The starting design is a helical miniprotein of 86 residues that rests its first and third helices against the target, YhcF, a GntR-family DNA-binding transcriptional regulator from Staphylococcaceae. All structures here are models, and every effect on binding is an estimate that no experiment has checked.

Target sequence: MSNLLNEKMPIYEQIRNWLADQIIDETLTEDDKIPSTNEIVTYFKVNHITVSKGVTELVDEGVLYKKRGVGMFVAEGAREKLLASRRQGFVENYLKPMLEEAKKLDLSESDIQKMIDKNGSESE

Starting binder sequence: NEEHMNHMRAVLHHAFDELYDYIEEMIEQGVDEEEVESLREQLDDLYEFYLEADSEYELDIVAERLNQLFNEAYAIMDEFKAAAAQ

On the binder's first helix, Val11 lies against the target's Ser52, Lys53 and Thr56, and His14 against its Met72. The binder's Glu18 hydrogen-bonds to target Thr37, His48 and Ser52, while Asp17 and Asp21 face the target's basic Lys66 and Arg68. From the third helix, Ala63 and Leu66 cover target Ile49, and Asn67, Phe70 and Tyr74 gather around target His48.

Each trial edits the parent sequence, meaning the best binder so far, and is judged against it.

What happens if we change valine 11 to threonine and phenylalanine 70 to leucine?

Result: Predicted binding is reduced, and no reliable pose emerges, so the parent stays. Threonine makes the contact with target Ser52, Lys53 and Thr56 more polar, and leucine removes a ring from target His48. The trial cannot separate the two effects.

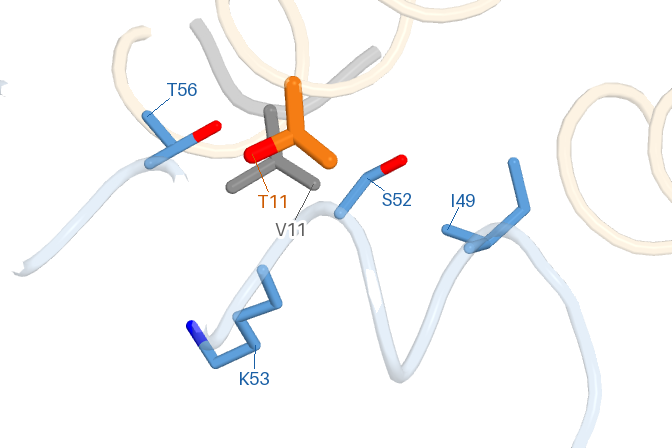
Valine 11 to threonine near target Ser52, Lys53 and Thr56, with old side chains gray, new ones orange and target residues blue. These views use one predicted model apiece and draw its polar contacts as dashes; only those that persist from model to model count as bonds in the text.

How about glutamate 18 to lysine with asparagine 67 to glutamate?

Result: The pair is predicted to be deleterious and is dropped. The model cannot place this binder with confidence. Lysine cannot accept hydrogen bonds as Glu18 did, and it brings positive charge near target Lys66. Glutamate lacks the amide donor with which Asn67 probably bonded to the target's His48 backbone.

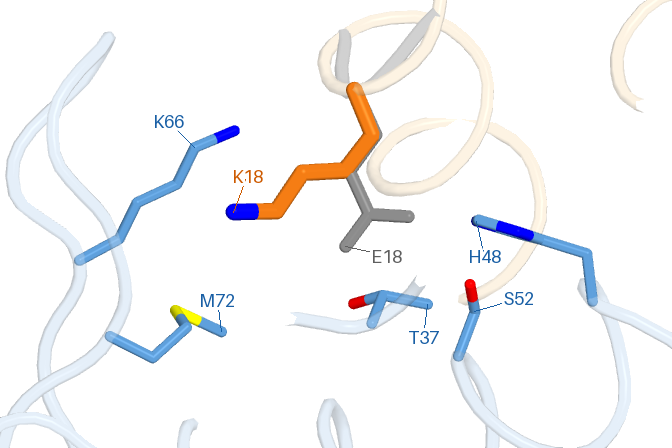
Glutamate 18 to lysine, overlaid on the parent's pose, near target Thr37, His48, Ser52 and Lys66.

What follows from histidine 7 to phenylalanine, valine 11 to threonine and histidine 14 to leucine?

Result: Computed binding goes up, and all three edits enter the parent sequence. His7 only grazed the target, whereas Phe7 lies against its Lys53, Thr56 and Glu57. Thr11 keeps target Ser52 and Lys53, and Leu14 trades target Met72 for Val55 and Lys66. Greater nonpolar coverage may explain the gain, though no single edit can claim it.

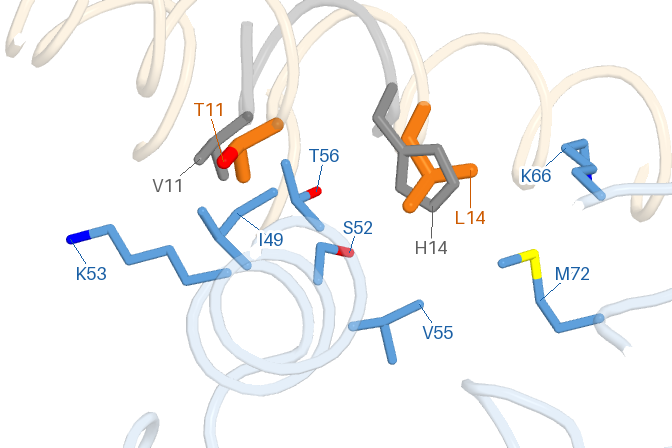
Valine 11 to threonine and histidine 14 to leucine among target Ser52, Lys53, Val55, Lys66 and Met72.

What do leucine 12 to methionine and phenylalanine 70 to arginine do?

Result: Predicted binding is greatly reduced, with no dependable pose, and neither edit is kept. Leu12 only brushed target Ile49, while Phe70 sat against target His48. Burying a charge at that nonpolar contact seems the likelier problem.

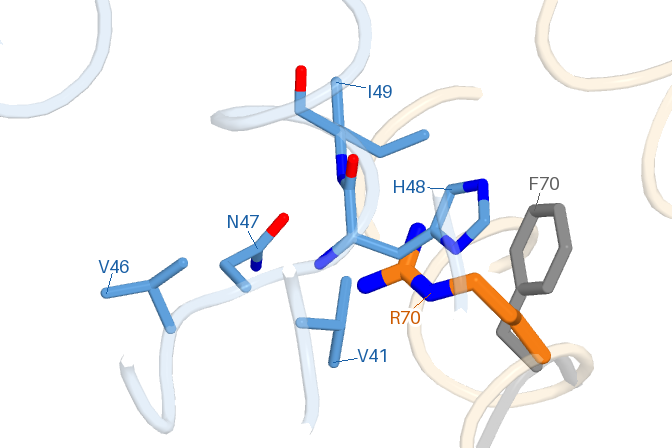
Phenylalanine 70 to arginine, overlaid on the parent's pose, near target Asn47, His48 and Ile49.

And phenylalanine 7 to histidine with aspartate 17 to proline?

Result: These edits are predicted to impair binding and are discarded. The pose becomes uncertain. Histidine withdraws the Phe7 ring, but the starting design docked with histidine there. That casts more suspicion on proline, which disrupts helices and cannot replace the salt bridge to target Arg68.

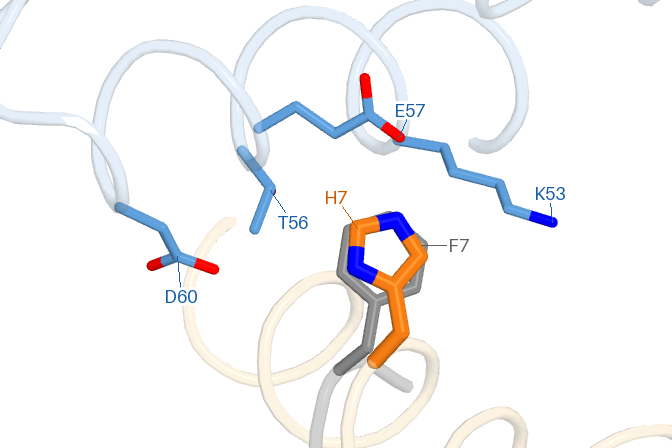
Phenylalanine 7 to histidine beside target Lys53, Thr56 and Glu57.

Where do alanine 10 to isoleucine and tyrosine 74 to glycine take us?

Result: The modelled interface deteriorates, so the parent stands. Ile10 makes fuller contact with target Thr56, and the binder's Thr11 gains a hydrogen bond there. But Gly74 gives up tyrosine's contact with target Asn38 and its bond to His48, while the binder's Glu18 loses its bonds to target His48 and Ser52. The losses apparently outweigh the gains.

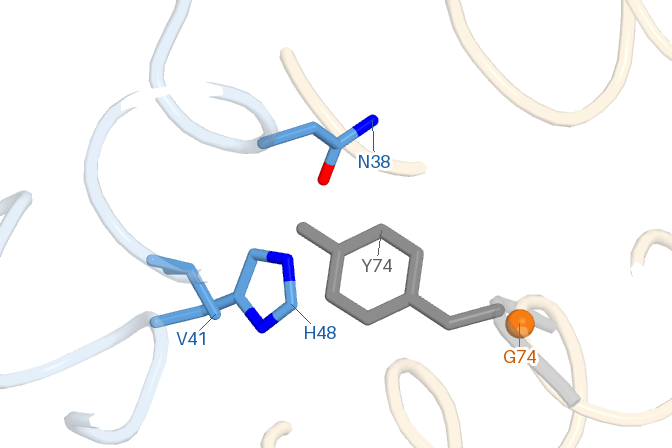
Tyrosine 74 to glycine near target Asn38, Val41 and His48.

What if we combine threonine 11 to leucine, glutamate 18 to leucine and aspartate 21 to threonine?

Result: Computed binding goes down sharply, no credible pose remains, and the set is rejected. Leu18 cannot hydrogen-bond to target Thr37, His48 or Ser52, and Thr21 cannot supply the parent's salt bridge to target Lys66. Leu11 also adds bulk at a close contact, so any of the three may contribute.

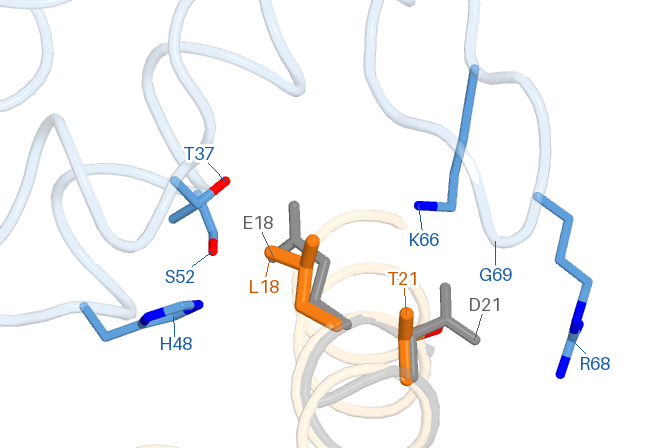
Glutamate 18 to leucine and aspartate 21 to threonine, overlaid on the parent's pose, near target Thr37, His48, Ser52 and Lys66.

How does the binder respond to aspartate 17 to asparagine and tyrosine 74 to phenylalanine?

Result: The combination is predicted to be strongly deleterious and is left behind. It cannot be docked confidently. Asparagine lacks the charge that paired with target Arg68, and phenylalanine lacks the hydroxyl that bonded to target His48. Since the Gly74 variant still found a pose, the missing hydroxyl alone is an unlikely explanation.

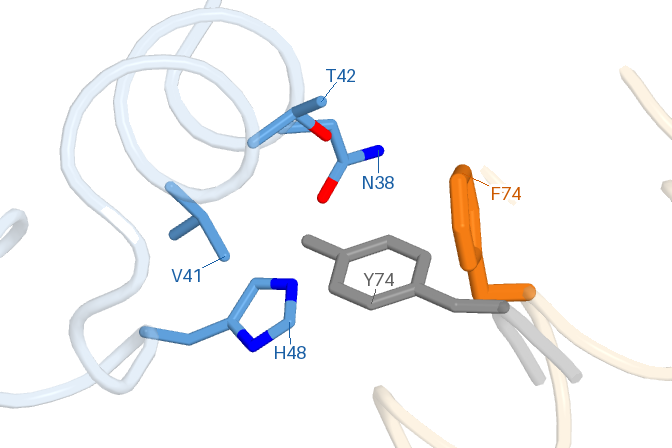
Tyrosine 74 to phenylalanine beside target Asn38, Val41 and His48.

What about threonine 11 to glutamine together with asparagine 67 to leucine?

Result: Predicted binding falls steeply, leaving no trustworthy pose, and the parent is retained. Glutamine may be too long for the space against target Ser52 and Lys53. Leucine resembles asparagine in shape, but its side chain cannot bond to the target's His48 backbone.

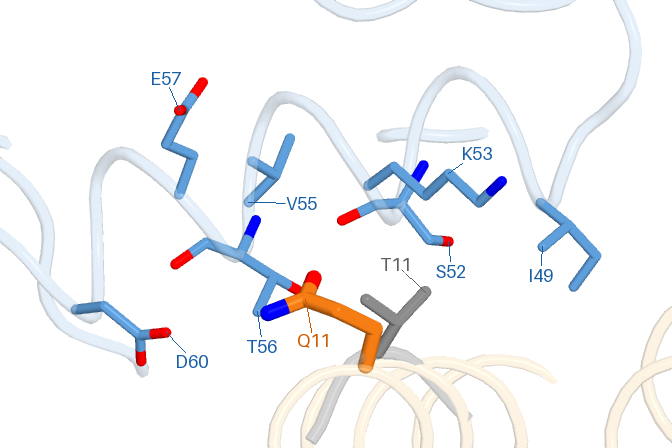
Threonine 11 to glutamine, overlaid on the parent's pose, near target Ser52, Lys53 and Thr56.

What comes of aspartate 21 to glutamate, asparagine 67 to phenylalanine and phenylalanine 70 to asparagine?

Result: The trio is predicted to impair binding and goes no further. Its placement is unresolved. Glu21 preserves the charge near target Lys66, but the swap puts a ring where an amide bonded to the target's His48 backbone, and an amide where a ring covered that residue. These two roles may not be interchangeable.

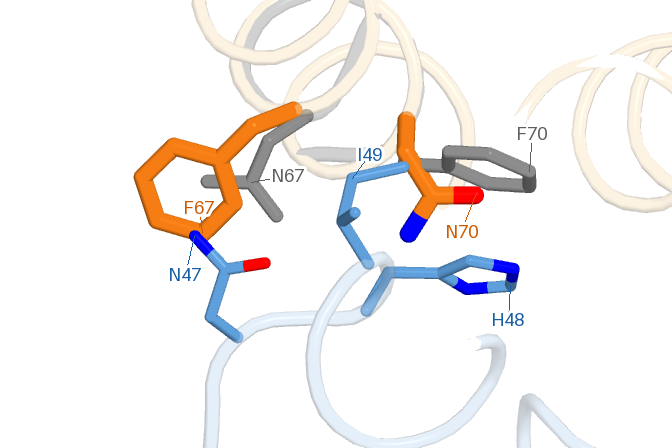
Asparagine 67 to phenylalanine and phenylalanine 70 to asparagine, overlaid on the parent's pose, around target Asn47, His48 and Ile49.

What does asparagine 71 to aspartate do on its own?

Result: The edit is predicted to be beneficial and is carried forward. Neither side chain touches the target consistently, so direct contacts do not explain this. Elsewhere, the binder's Asp17 gains a salt bridge to target Lys66 and contact with Arg68, and its Asn67 bonds to the target's Ile49 backbone. The added negative charge may suit this basic surface.

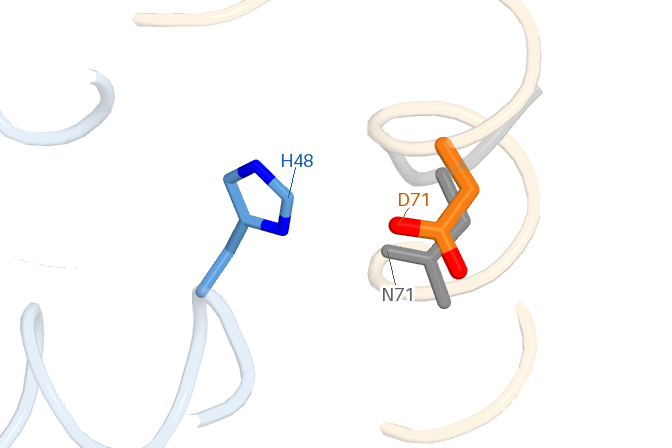
Asparagine 71 to aspartate near target His48.

Suppose two neighbours trade acids, aspartate 17 to glutamate and glutamate 18 to aspartate: what then?

Result: The modelled interface improves, and both edits join the parent sequence. Glu17 keeps the salt bridges to target Lys66 and Arg68. In the parent, Glu18 bonded only to target Thr37; the shorter Asp18 instead rests against and bonds to target His48 and pairs with Lys66. It may link those two patches better.

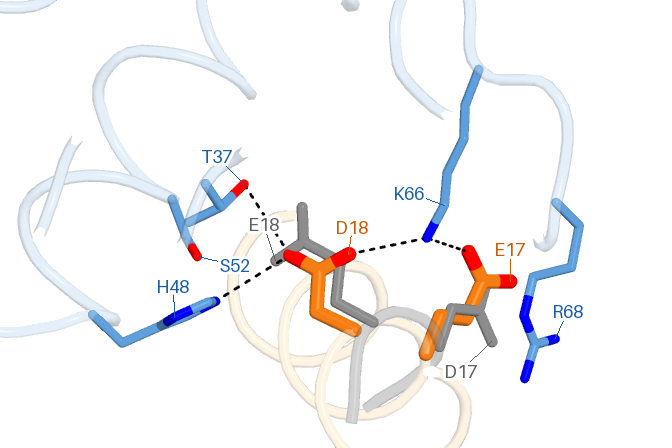
Aspartate 17 to glutamate and glutamate 18 to aspartate near target His48, Lys66 and Arg68.

How do alanine 10 to arginine and glutamate 28 to aspartate fare?

Result: Predicted binding is improved, and both are adopted. Ala10 hardly reached target Thr56, but the long, positive Arg10 lies against target Asp60 and forms a salt bridge with it. Position 28 has no lasting target contact either way, making arginine the more plausible cause.

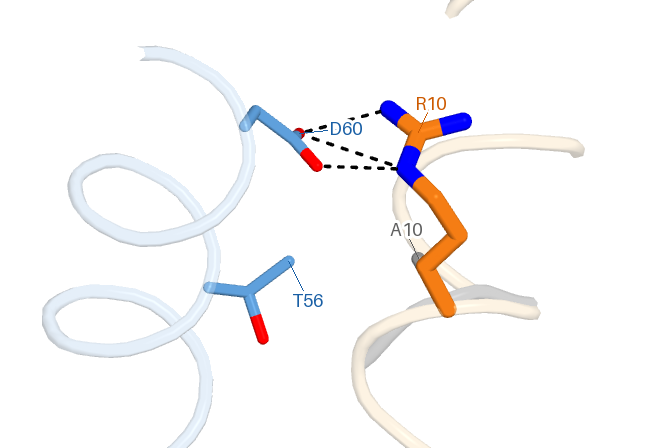
Alanine 10 to arginine beside target Thr56 and Asp60.

What is the effect of phenylalanine 16 to alanine with phenylalanine 70 to leucine?

Result: The pair is predicted to be roughly neutral, and the parent stays. Position 16 remains off the interface, and Leu70 still covers target His48. The binder's Asp71 gains a bond to target His48 as Asp18 loses one, and its Leu12 meets target Ile49 as Asn67 lets go. These shifts may cancel. Leucine at 70, part of an earlier setback, appears tolerable in this background.

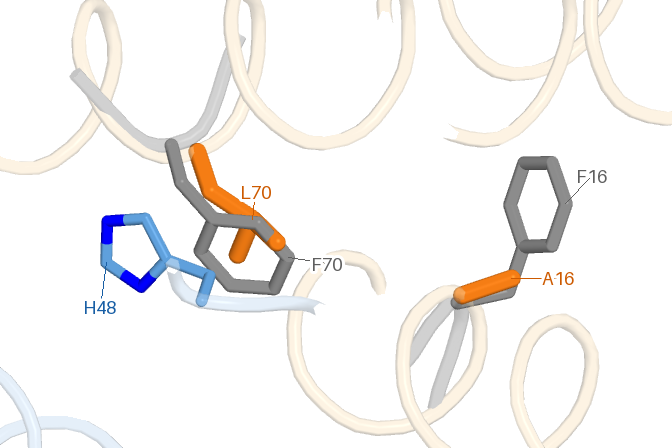
Phenylalanine 70 to leucine and phenylalanine 16 to alanine, shown with target His48.

What happens with aspartate 18 to glutamate and alanine 63 to leucine?

Result: Computed binding goes down a long way, and neither edit survives. Glu18 bonds to target Thr37, His48 and Ser52 but lacks the salt bridge to Lys66. Leu63 touches target Ile49 as alanine did, while the binder's Met8 loses target Lys53. Earlier parents accommodated Glu18, so the bulkier leucine may share the blame by displacing the binder.

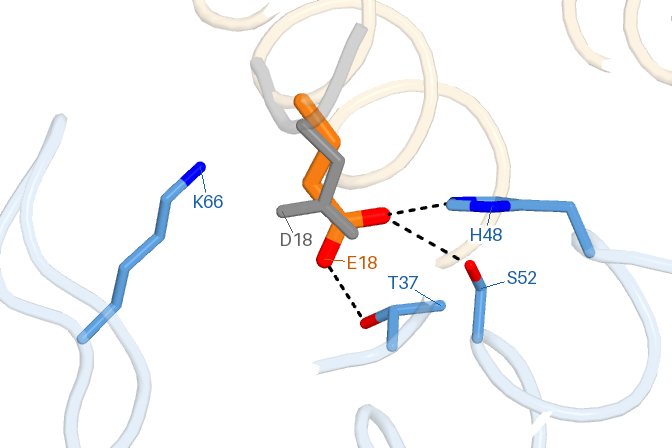
Aspartate 18 to glutamate among target Thr37, His48, Ser52 and Lys66.

And glutamate 24 to aspartate?

Result: Predicted binding is essentially unchanged, so the edit is not kept. Both side chains carry the same charge, and neither holds a contact with the target.

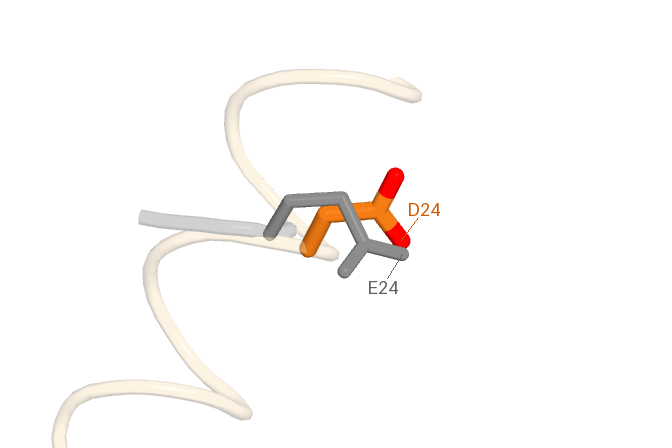
Glutamate 24 to aspartate, with no target residue close enough to draw.

The best design overall is the parent that emerged with Arg10 and Asp28, also carrying Phe7, Thr11, Leu14, Glu17, Asp18 and Asp71. Its interface is confidently modelled, and it is predicted to bind far better than the starting design.

Final binder sequence: NEEHMNFMRRTLHLAFEDLYDYIEEMIDQGVDEEEVESLREQLDDLYEFYLEADSEYELDIVAERLNQLFDEAYAIMDEFKAAAAQ

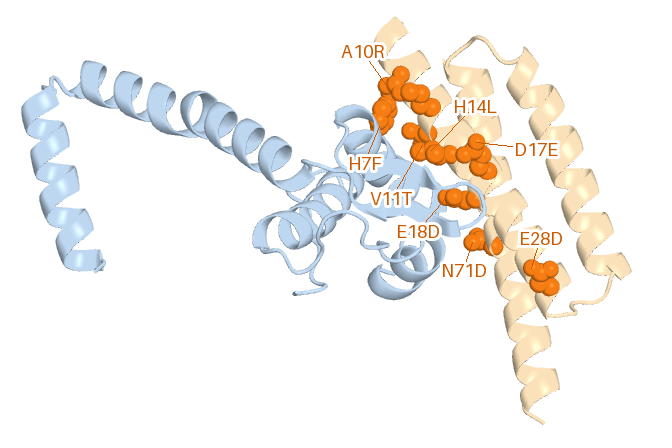
The whole final complex, with the target pale blue, the binder pale orange and side chains that differ from the start as orange spheres.

So what does this target want? On the binder's first helix, the predictions favor acids at 17, 18 and 21 facing target Lys66 and Arg68, with the short aspartate at 18 also reaching target His48. They favor arginine at 10 opposite target Asp60, nonpolar side chains at 7 and 14, and a compact one at 11 against target Ser52 and Lys53.

On the third helix, they favor keeping Ala63 and Leu66 over target Ile49, Asn67 for bonds to the target backbone, and a nonpolar residue at 70 with tyrosine at 74 around target His48. Aspartate at 71 is predicted to help indirectly.

Most edits came in groups, so the warnings are tentative. The predictions argue against removing the central acids, putting proline in the first helix, enlarging 11 or 63, replacing Asn67 or Tyr74, and placing a polar or charged side chain at 70.